# Varying a nanobody against a Bacillota acyl carrier protein

The target is an acyl carrier protein from Bacillota: MNNRELKEKILCSIEARLGLEHMEVVEEEYYDLPIFLNDDDEGVGLGLDSIDAIEIIIAIKEDFNVKIGDADMKILKNISSIAEFVGKKLGD

The starting nanobody, numbered sequentially along its chain: QLQLVESGGGLVQAGGSLRLSCTASGSVVLMGWFRQGPGKEREFVAYIFILSGRTYYADSVKGRFTISRDNAKNTLYLQMNSLKSEDTAVYYCAAKPVGYAMLVVWGKGTRVTVSS

Backbone model:
Amino acid sequence: MNNRELKEKILCSIEARLGLEHMEVVEEEYYDLPIFLNDDDEGVGLGLDSIDAIEIIIAIKEDFNVKIGDADMKILKNISSIAEFVGKKLGD
Amino acid sequence: QLQLVESGGGLVQAGGSLRLSCTASGSVVLMGWFRQGPGKEREFVAYIFILSGRTYYADSVKGRFTISRDNAKNTLYLQMNSLKSEDTAVYYCAAKPVGYAMLVVWGKGTRVTVSS
């Protein structure tokens, strides 16, 4: 599974967990968008919050059998960073 | 909250052209067109990533369709040339809002019928 395919699967996993509709995205810069809203909500990002972070951790465990623990929380920056982490764990 | 309004669909003979429009009520990260033909699943046609201006096309429409955007009017266009019967579908505008790009908003669709 190449890196782009993994990012797409992670996006779909998160969308399914959160009950969101999927729109096929081929733009690599989309996966680099911040997951969480900035303080003023006018920034560019995916628009998720800390409750959504819990759902992401669960989705990744359920769909990829990869655990995101307290020491790993920095990888919830964007979909690209999650994919890097998951890909590394799956290669183990 | 974000709303998308499409227009420009209609009946056209094969080889002809149509231009679809979609106006967004707010700022978006990306906008695009999808279509659903009779008895088919909805499929990607084209989109533009607003931040970079990059455009993407499905292989089936490349060279015939051109996507463009008027930022001042917050309007997305799809110029469809050399239309084929296979292009008959309901065309949907779709977008992801700037601050909530996990969400997708769909328009109601505009019907395009290509007759031989």

All structures here come from a model, and the effects on binding are predicted from those structures rather than measured.

1. The first step changes the binder's phenylalanine 49 to tyrosine, which is computed to be unfavorable. Either ring rests against the target's Glu27, Glu29 and Tyr30, so the contacts do not explain the difference. The added hydroxyl may be awkward to bury here. The starting design remains the reference, the best design so far, against which each substitution is judged.

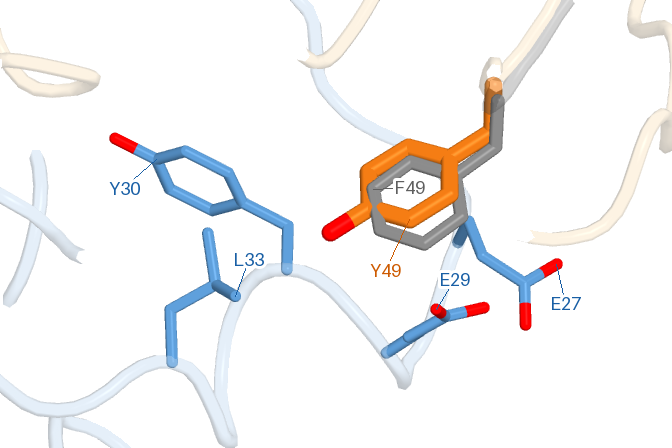
Phenylalanine 49 (gray) to tyrosine (orange), with the target's Glu27, Glu29, Tyr30 and Leu33 in blue. The close-ups each come from a single predicted structure, whose polar contacts are dashed; the text goes by what most predictions agree on, which may be fewer bonds.

2. Changing methionine 102 to leucine is computed to be neutral, and the reference stays. The binder's Met102 sits among the target's Leu11, Leu20, Leu46 and Leu48. Leucine no longer reaches Leu11, but it keeps the others and the backbone hydrogen bond with Leu46, which appears to be enough for this hydrophobic pocket.

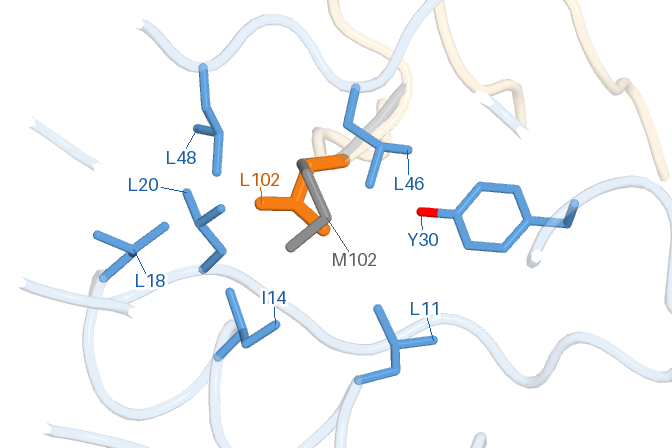
Methionine 102 to leucine, shown with target residues including Leu11, Leu20, Leu46 and Leu48.

3. Glycine 99 to arginine, in the binder's CDR3 loop, is computed to be favorable. Glycine only grazes the target loop running from Leu37 to Gly47. Arginine lies against Leu37 and forms a backbone hydrogen bond with Gly47, while the binder's Val29 gains contact with the target's Val44. A positive charge plausibly also suits this acidic loop. Arg99 joins the reference.

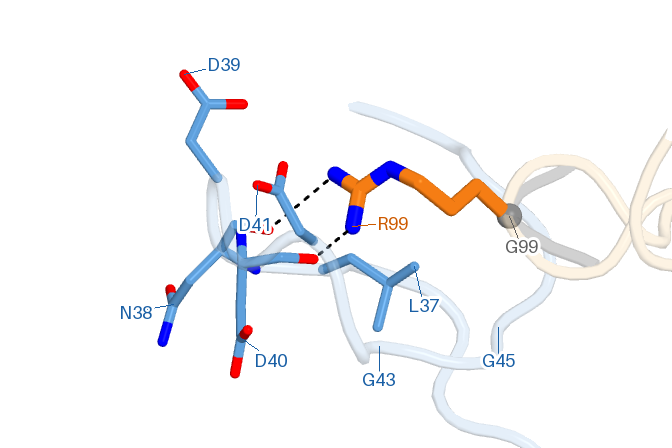
Glycine 99 to arginine, beside the target's Leu37, Asn38, Asp39, Asp40 and Asp41.

4. For tyrosine 56 to leucine, the computed effect is negligible. The binder's tyrosine touches the target's Val26 and Glu27 and hydrogen-bonds to the latter, whereas leucine keeps only Val26. The bond to Glu27 therefore seems to contribute little. The reference retains tyrosine.

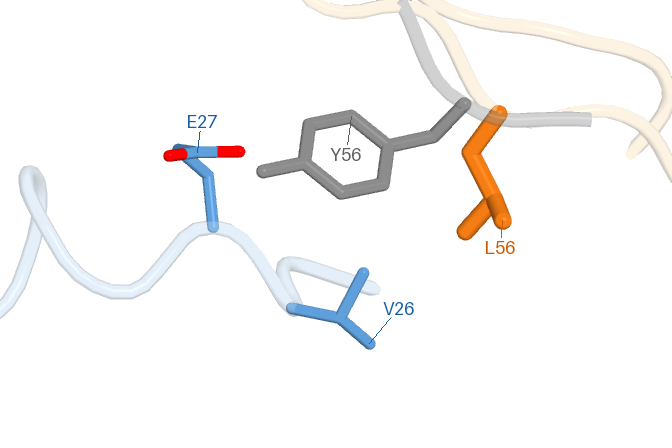
Tyrosine 56 to leucine, with the target's Val26 and Glu27.

5. Next comes leucine 51 to arginine, computed to be unfavorable and not kept. Leucine rests on the target's Val44, while arginine leaves it and merely brushes Glu29. The binder's Val29 also shifts from Val44 to the target's Leu33. Other gains, including a hydrogen bond from binder Ser52 to target Glu29, apparently fail to repay the lost hydrophobic packing.

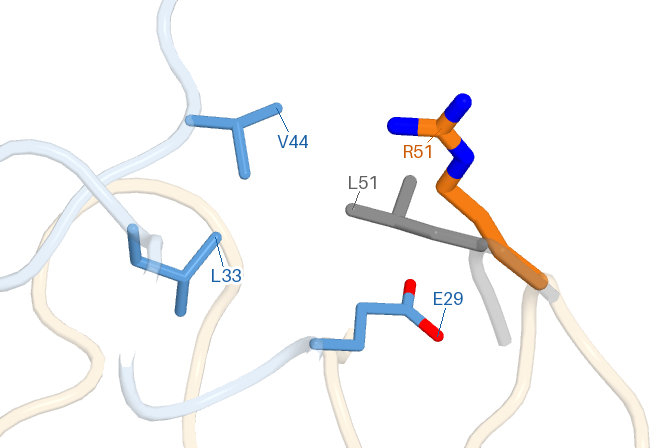
Leucine 51 to arginine, near the target's Glu29, Leu33 and Val44.

6. With Arg99 now present, methionine 102 to leucine is again computed to be neutral. Leucine still misses the target's Leu11. Nearby, the binder's Leu103 picks up the target's Leu20, and its Ala101 loses a backbone hydrogen bond with the target's Leu46. These shifts may roughly cancel, and methionine stays.

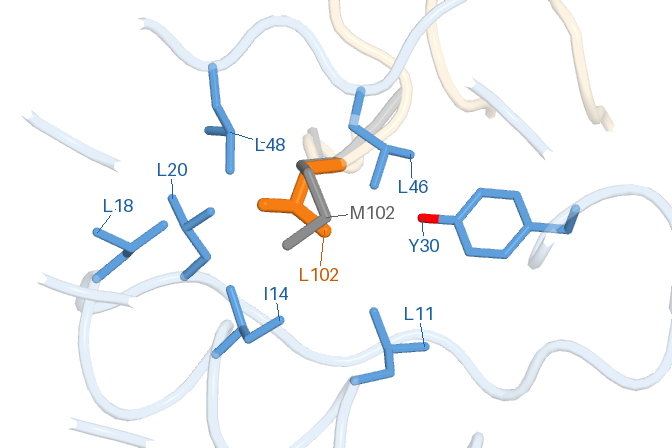
Methionine 102 to leucine, among the target's Leu11, Ile14, Leu20, Leu46 and Leu48.

7. The substitution of valine 29 to leucine, in CDR1, is computed to be favorable. Valine contacts the target's Val44, whereas the longer leucine meets the ring of the target's Tyr30. The surroundings adjust too: binder Lys96 gains target Val25, while binder Phe49 and Ala94 lose target Tyr30 and Met23, respectively. The extra reach probably gives a better nonpolar fit. Leu29 is carried forward alongside Arg99.

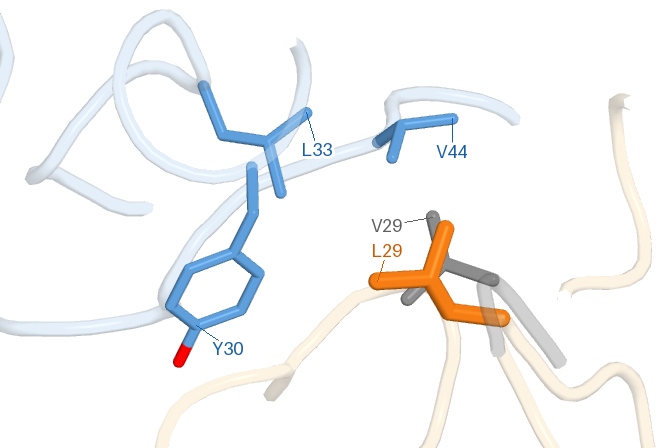
Valine 29 to leucine, with the target's Tyr30, Leu33 and Val44.

8. On this new reference, methionine 102 to leucine is computed to make little difference and is left out. Methionine here reaches the target's Ile14 as well as Leu11. Leucine gives up both but holds the rest of the pocket, and the binder's Leu103 again meets the target's Leu20. Hydrophobic character seems to matter more than exact shape.

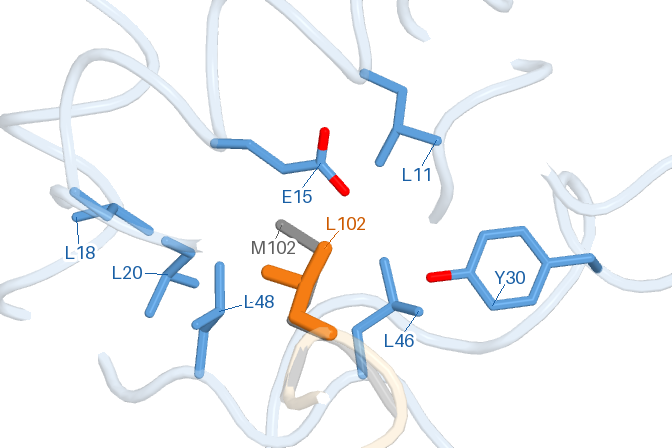
Methionine 102 to leucine, drawn with the target's Leu11, Glu15, Leu20, Leu46 and Leu48.

9. A strongly unfavorable effect is computed for phenylalanine 49 to lysine. Lysine stays against the target's Glu27 and even adds a salt bridge with Glu29. However, the binder's Leu30, Val98 and Tyr100 lose their respective contacts with the target's Val25, Val44 and Leu37, although binder Leu29 gains Val44. The ring may support the surrounding interface in a way a flexible, charged chain cannot. Phe49 stays.

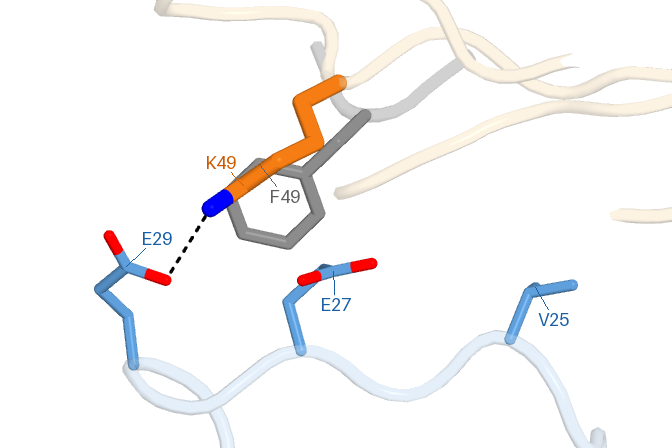
Phenylalanine 49 to lysine, beside the target's Val25, Glu27 and Glu29.

10. Tyrosine 56 to leucine returns, now with Leu29 present, and is computed to be favorable. As in step 4, leucine keeps the target's Val26 and lets go of Glu27. This time binder Phe49 gains target Val25, while binder Tyr100 and Met102 lose target Leu37 and Leu11. These mixed changes offer no clear explanation, but the result suggests that a substitution's value depends on its background. The reference now carries Leu29, Leu56 and Arg99.

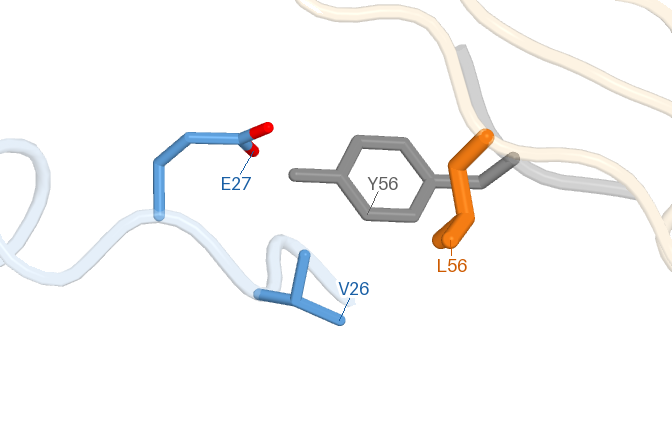
Tyrosine 56 to leucine, next to Val26 and Glu27 of the target.

11. Reversing a charge, arginine 99 to glutamate is computed to be highly unfavorable. In the reference, Arg99 leans on the target's Leu37 and hydrogen-bonds to the backbone of Asn38, Asp41 and Gly47. Glutamate makes only glancing contact. Its side chain cannot donate hydrogen bonds to backbone carbonyls, and the acidic loop probably repels it. Arginine is retained.

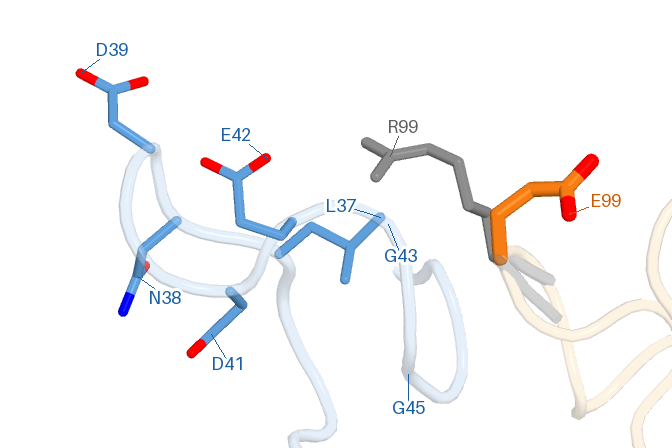
Arginine 99 to glutamate, with the target's Leu37, Asn38, Asp39, Asp41 and Glu42.

12. Enlarging phenylalanine 49 to tryptophan is computed to be neutral. Tryptophan keeps the target's Val25, Glu27 and Glu29, adds Tyr30 and hydrogen-bonds to Glu29. Meanwhile, the binder's Leu29 moves off Tyr30 and onto the target's Val44, so the larger ring may simply take over a neighbor's role. The reference is unchanged.

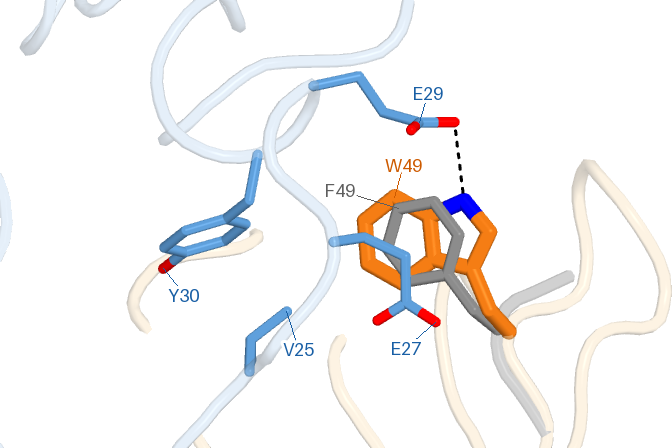
Phenylalanine 49 to tryptophan, with the target's Val25, Glu27, Glu29 and Tyr30.

13. This step changes leucine 56 to aspartate, and the computed result is unfavorable. Leucine covers the target's Val26, but aspartate finds no lasting partner. Among other shifts, the binder's Phe49 and Lys96 both lose the target's Val25. A short, negative side chain is likely a poor match for a nonpolar spot beside the target's Glu27, and Leu56 remains.

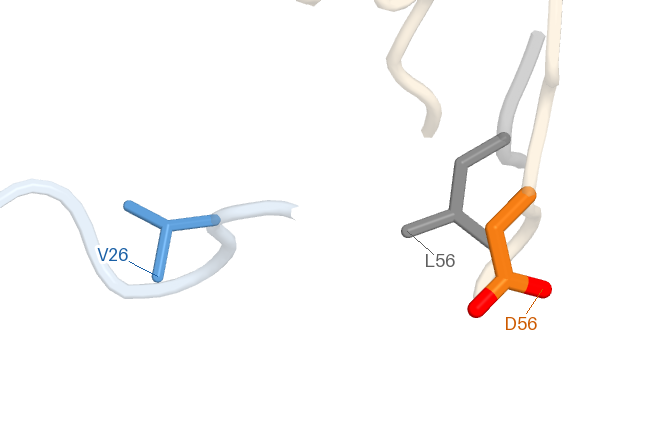
Leucine 56 to aspartate, shown with the target's Val26.

14. Arginine 99 to tyrosine is computed to be unfavorable. Tyrosine preserves a hydrogen bond to the backbone of the target's Asp41 and settles against Gly43, but gives up the Leu37 contact and the bonds with Asn38 and Gly47. A large, neutral donor seems to do only part of the job, and the reference keeps arginine.

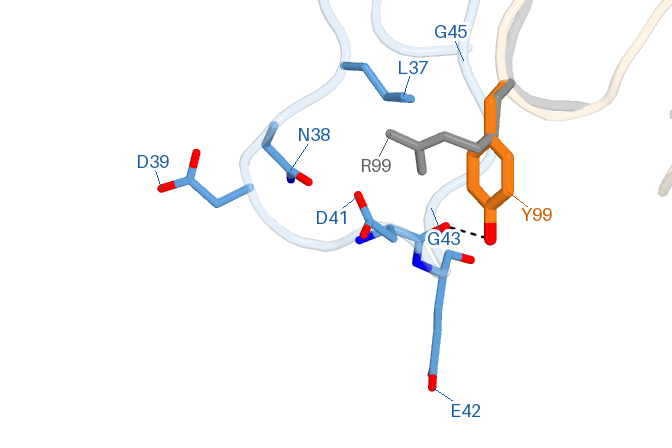
Arginine 99 to tyrosine, near the target's Leu37, Asn38, Asp41 and Gly43.

15. For methionine 102 to glutamate, the computed effect is severely unfavorable. Methionine nestles among the target's Ile14, Leu20, Leu46 and Leu48. The variant cannot be placed reliably on the target, so its contacts are unknown. Given that leucine is tolerated, the likely problem is the cost of burying a charge in an oily pocket. Met102 stays.

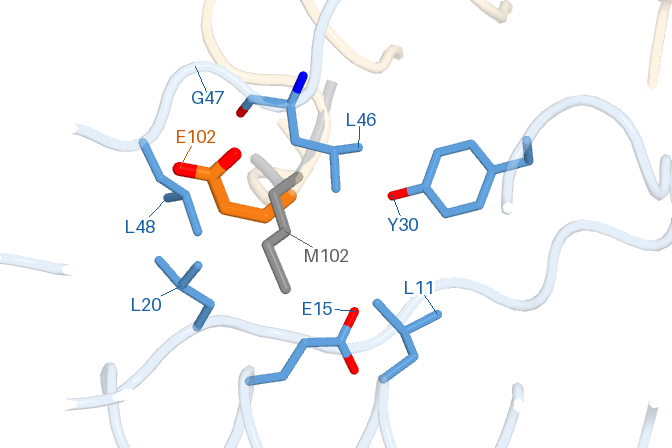
Methionine 102 to glutamate, laid onto the earlier design's pose, with the target's Leu11, Leu20, Leu46 and Leu48.

16. Changing alanine 101 to proline is computed to be strongly unfavorable. The binder's Ala101 touches the target's Leu46, and its backbone hydrogen-bonds with the target's Tyr30, Gly45 and Leu46. The proline variant yields no dependable binding geometry. Proline lacks an amide hydrogen and restricts the backbone, either of which could disrupt this pairing. Alanine is kept.

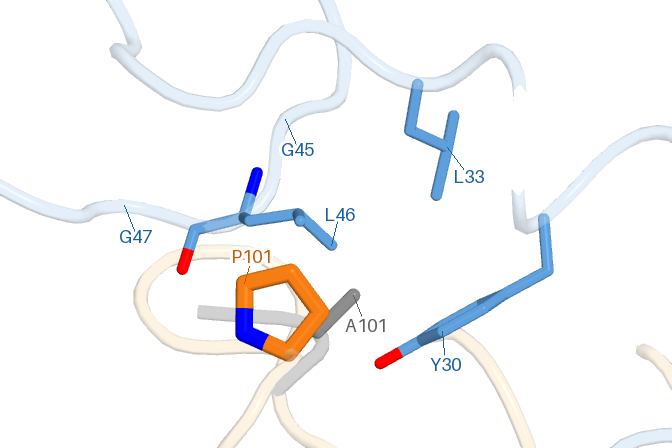
Alanine 101 to proline, with the target's Tyr30, Leu33, Gly45, Leu46 and Gly47.

17. Essentially no change is computed for tyrosine 100 to arginine. Tyrosine lies over the target's Gly47, whereas arginine only skims Gly45 through Gly47. Binder Arg99 loses its backbone bond with Gly47, and binder Leu29 gains the target's Val44. The side chain at position 100 appears less important than its neighbors, and the reference stands.

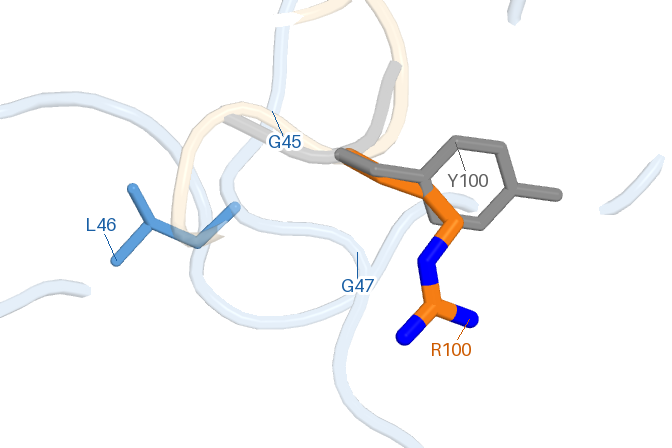
Tyrosine 100 to arginine, beside the target's Gly45, Leu46 and Gly47.

18. Alanine 101 to phenylalanine is computed to be very unfavorable and is not adopted. Alanine fits closely against the target's Gly45 and Leu46, while the model is unsure where the variant sits. Unlike proline, phenylalanine retains its amide hydrogen, so bulk is the more likely problem: a ring could hold the two backbones apart.

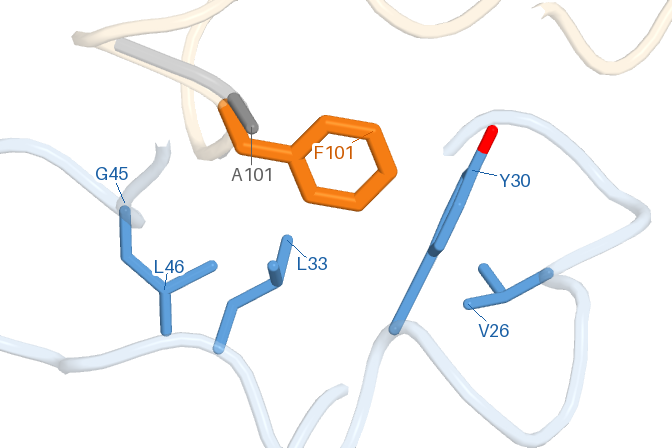
Alanine 101 to phenylalanine, with the target's Val26, Tyr30, Leu33, Gly45 and Leu46.

The best design overall is the reference from step 10, which combines valine 29 to leucine, tyrosine 56 to leucine and glycine 99 to arginine. It is computed to be far more favorable than the start, and its interface is predicted with confidence.

Its sequence is: QLQLVESGGGLVQAGGSLRLSCTASGSVLLMGWFRQGPGKEREFVAYIFILSGRTLYADSVKGRFTISRDNAKNTLYLQMNSLKSEDTAVYYCAAKPVRYAMLVVWGKGTRVTVSS

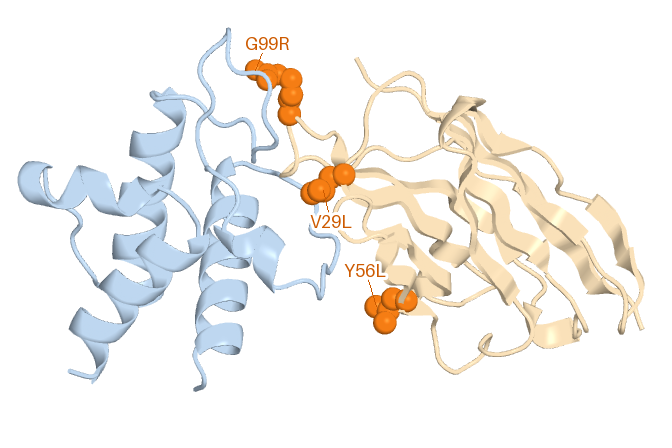
The whole final complex, with the target in pale blue, the binder in pale orange and the side chains that differ from the start as orange spheres.

The predictions favor a binder whose CDR3 pairs backbone to backbone with the target's Gly45, Leu46 and Gly47. Within that binder loop, position 99 does best with arginine, which reaches the backbone of the target's acidic loop. Position 101 favors small alanine, with its backbone free to hydrogen-bond. Position 102 calls for a hydrophobic side chain, methionine or leucine, in the pocket formed by the target's Leu20, Leu46 and Leu48. Position 100 accepts either tyrosine or arginine.

Around that core, the predictions favor nonpolar packing: leucine at binder position 29 against the target's Tyr30, leucine retained at 51 and, with Leu29 present, leucine at 56 against the target's Val26. At position 49, phenylalanine and tryptophan fare alike, while tyrosine does worse. The modelled interface also includes binder Tyr47 and Arg54 at the target's Glu27, and binder Phe34, Lys96 and Val104 around its Met23, though no step tests these.

The substitutions to avoid, according to the predictions, are proline or a bulky ring at 101, acidic residues at 56, 99 or 102, and positive charges in place of the hydrophobic residues at 49 or 51. Although the target is acidic, an added positive charge is computed to help only at position 99 among those tried, where it brings new contacts without displacing a hydrophobic side chain.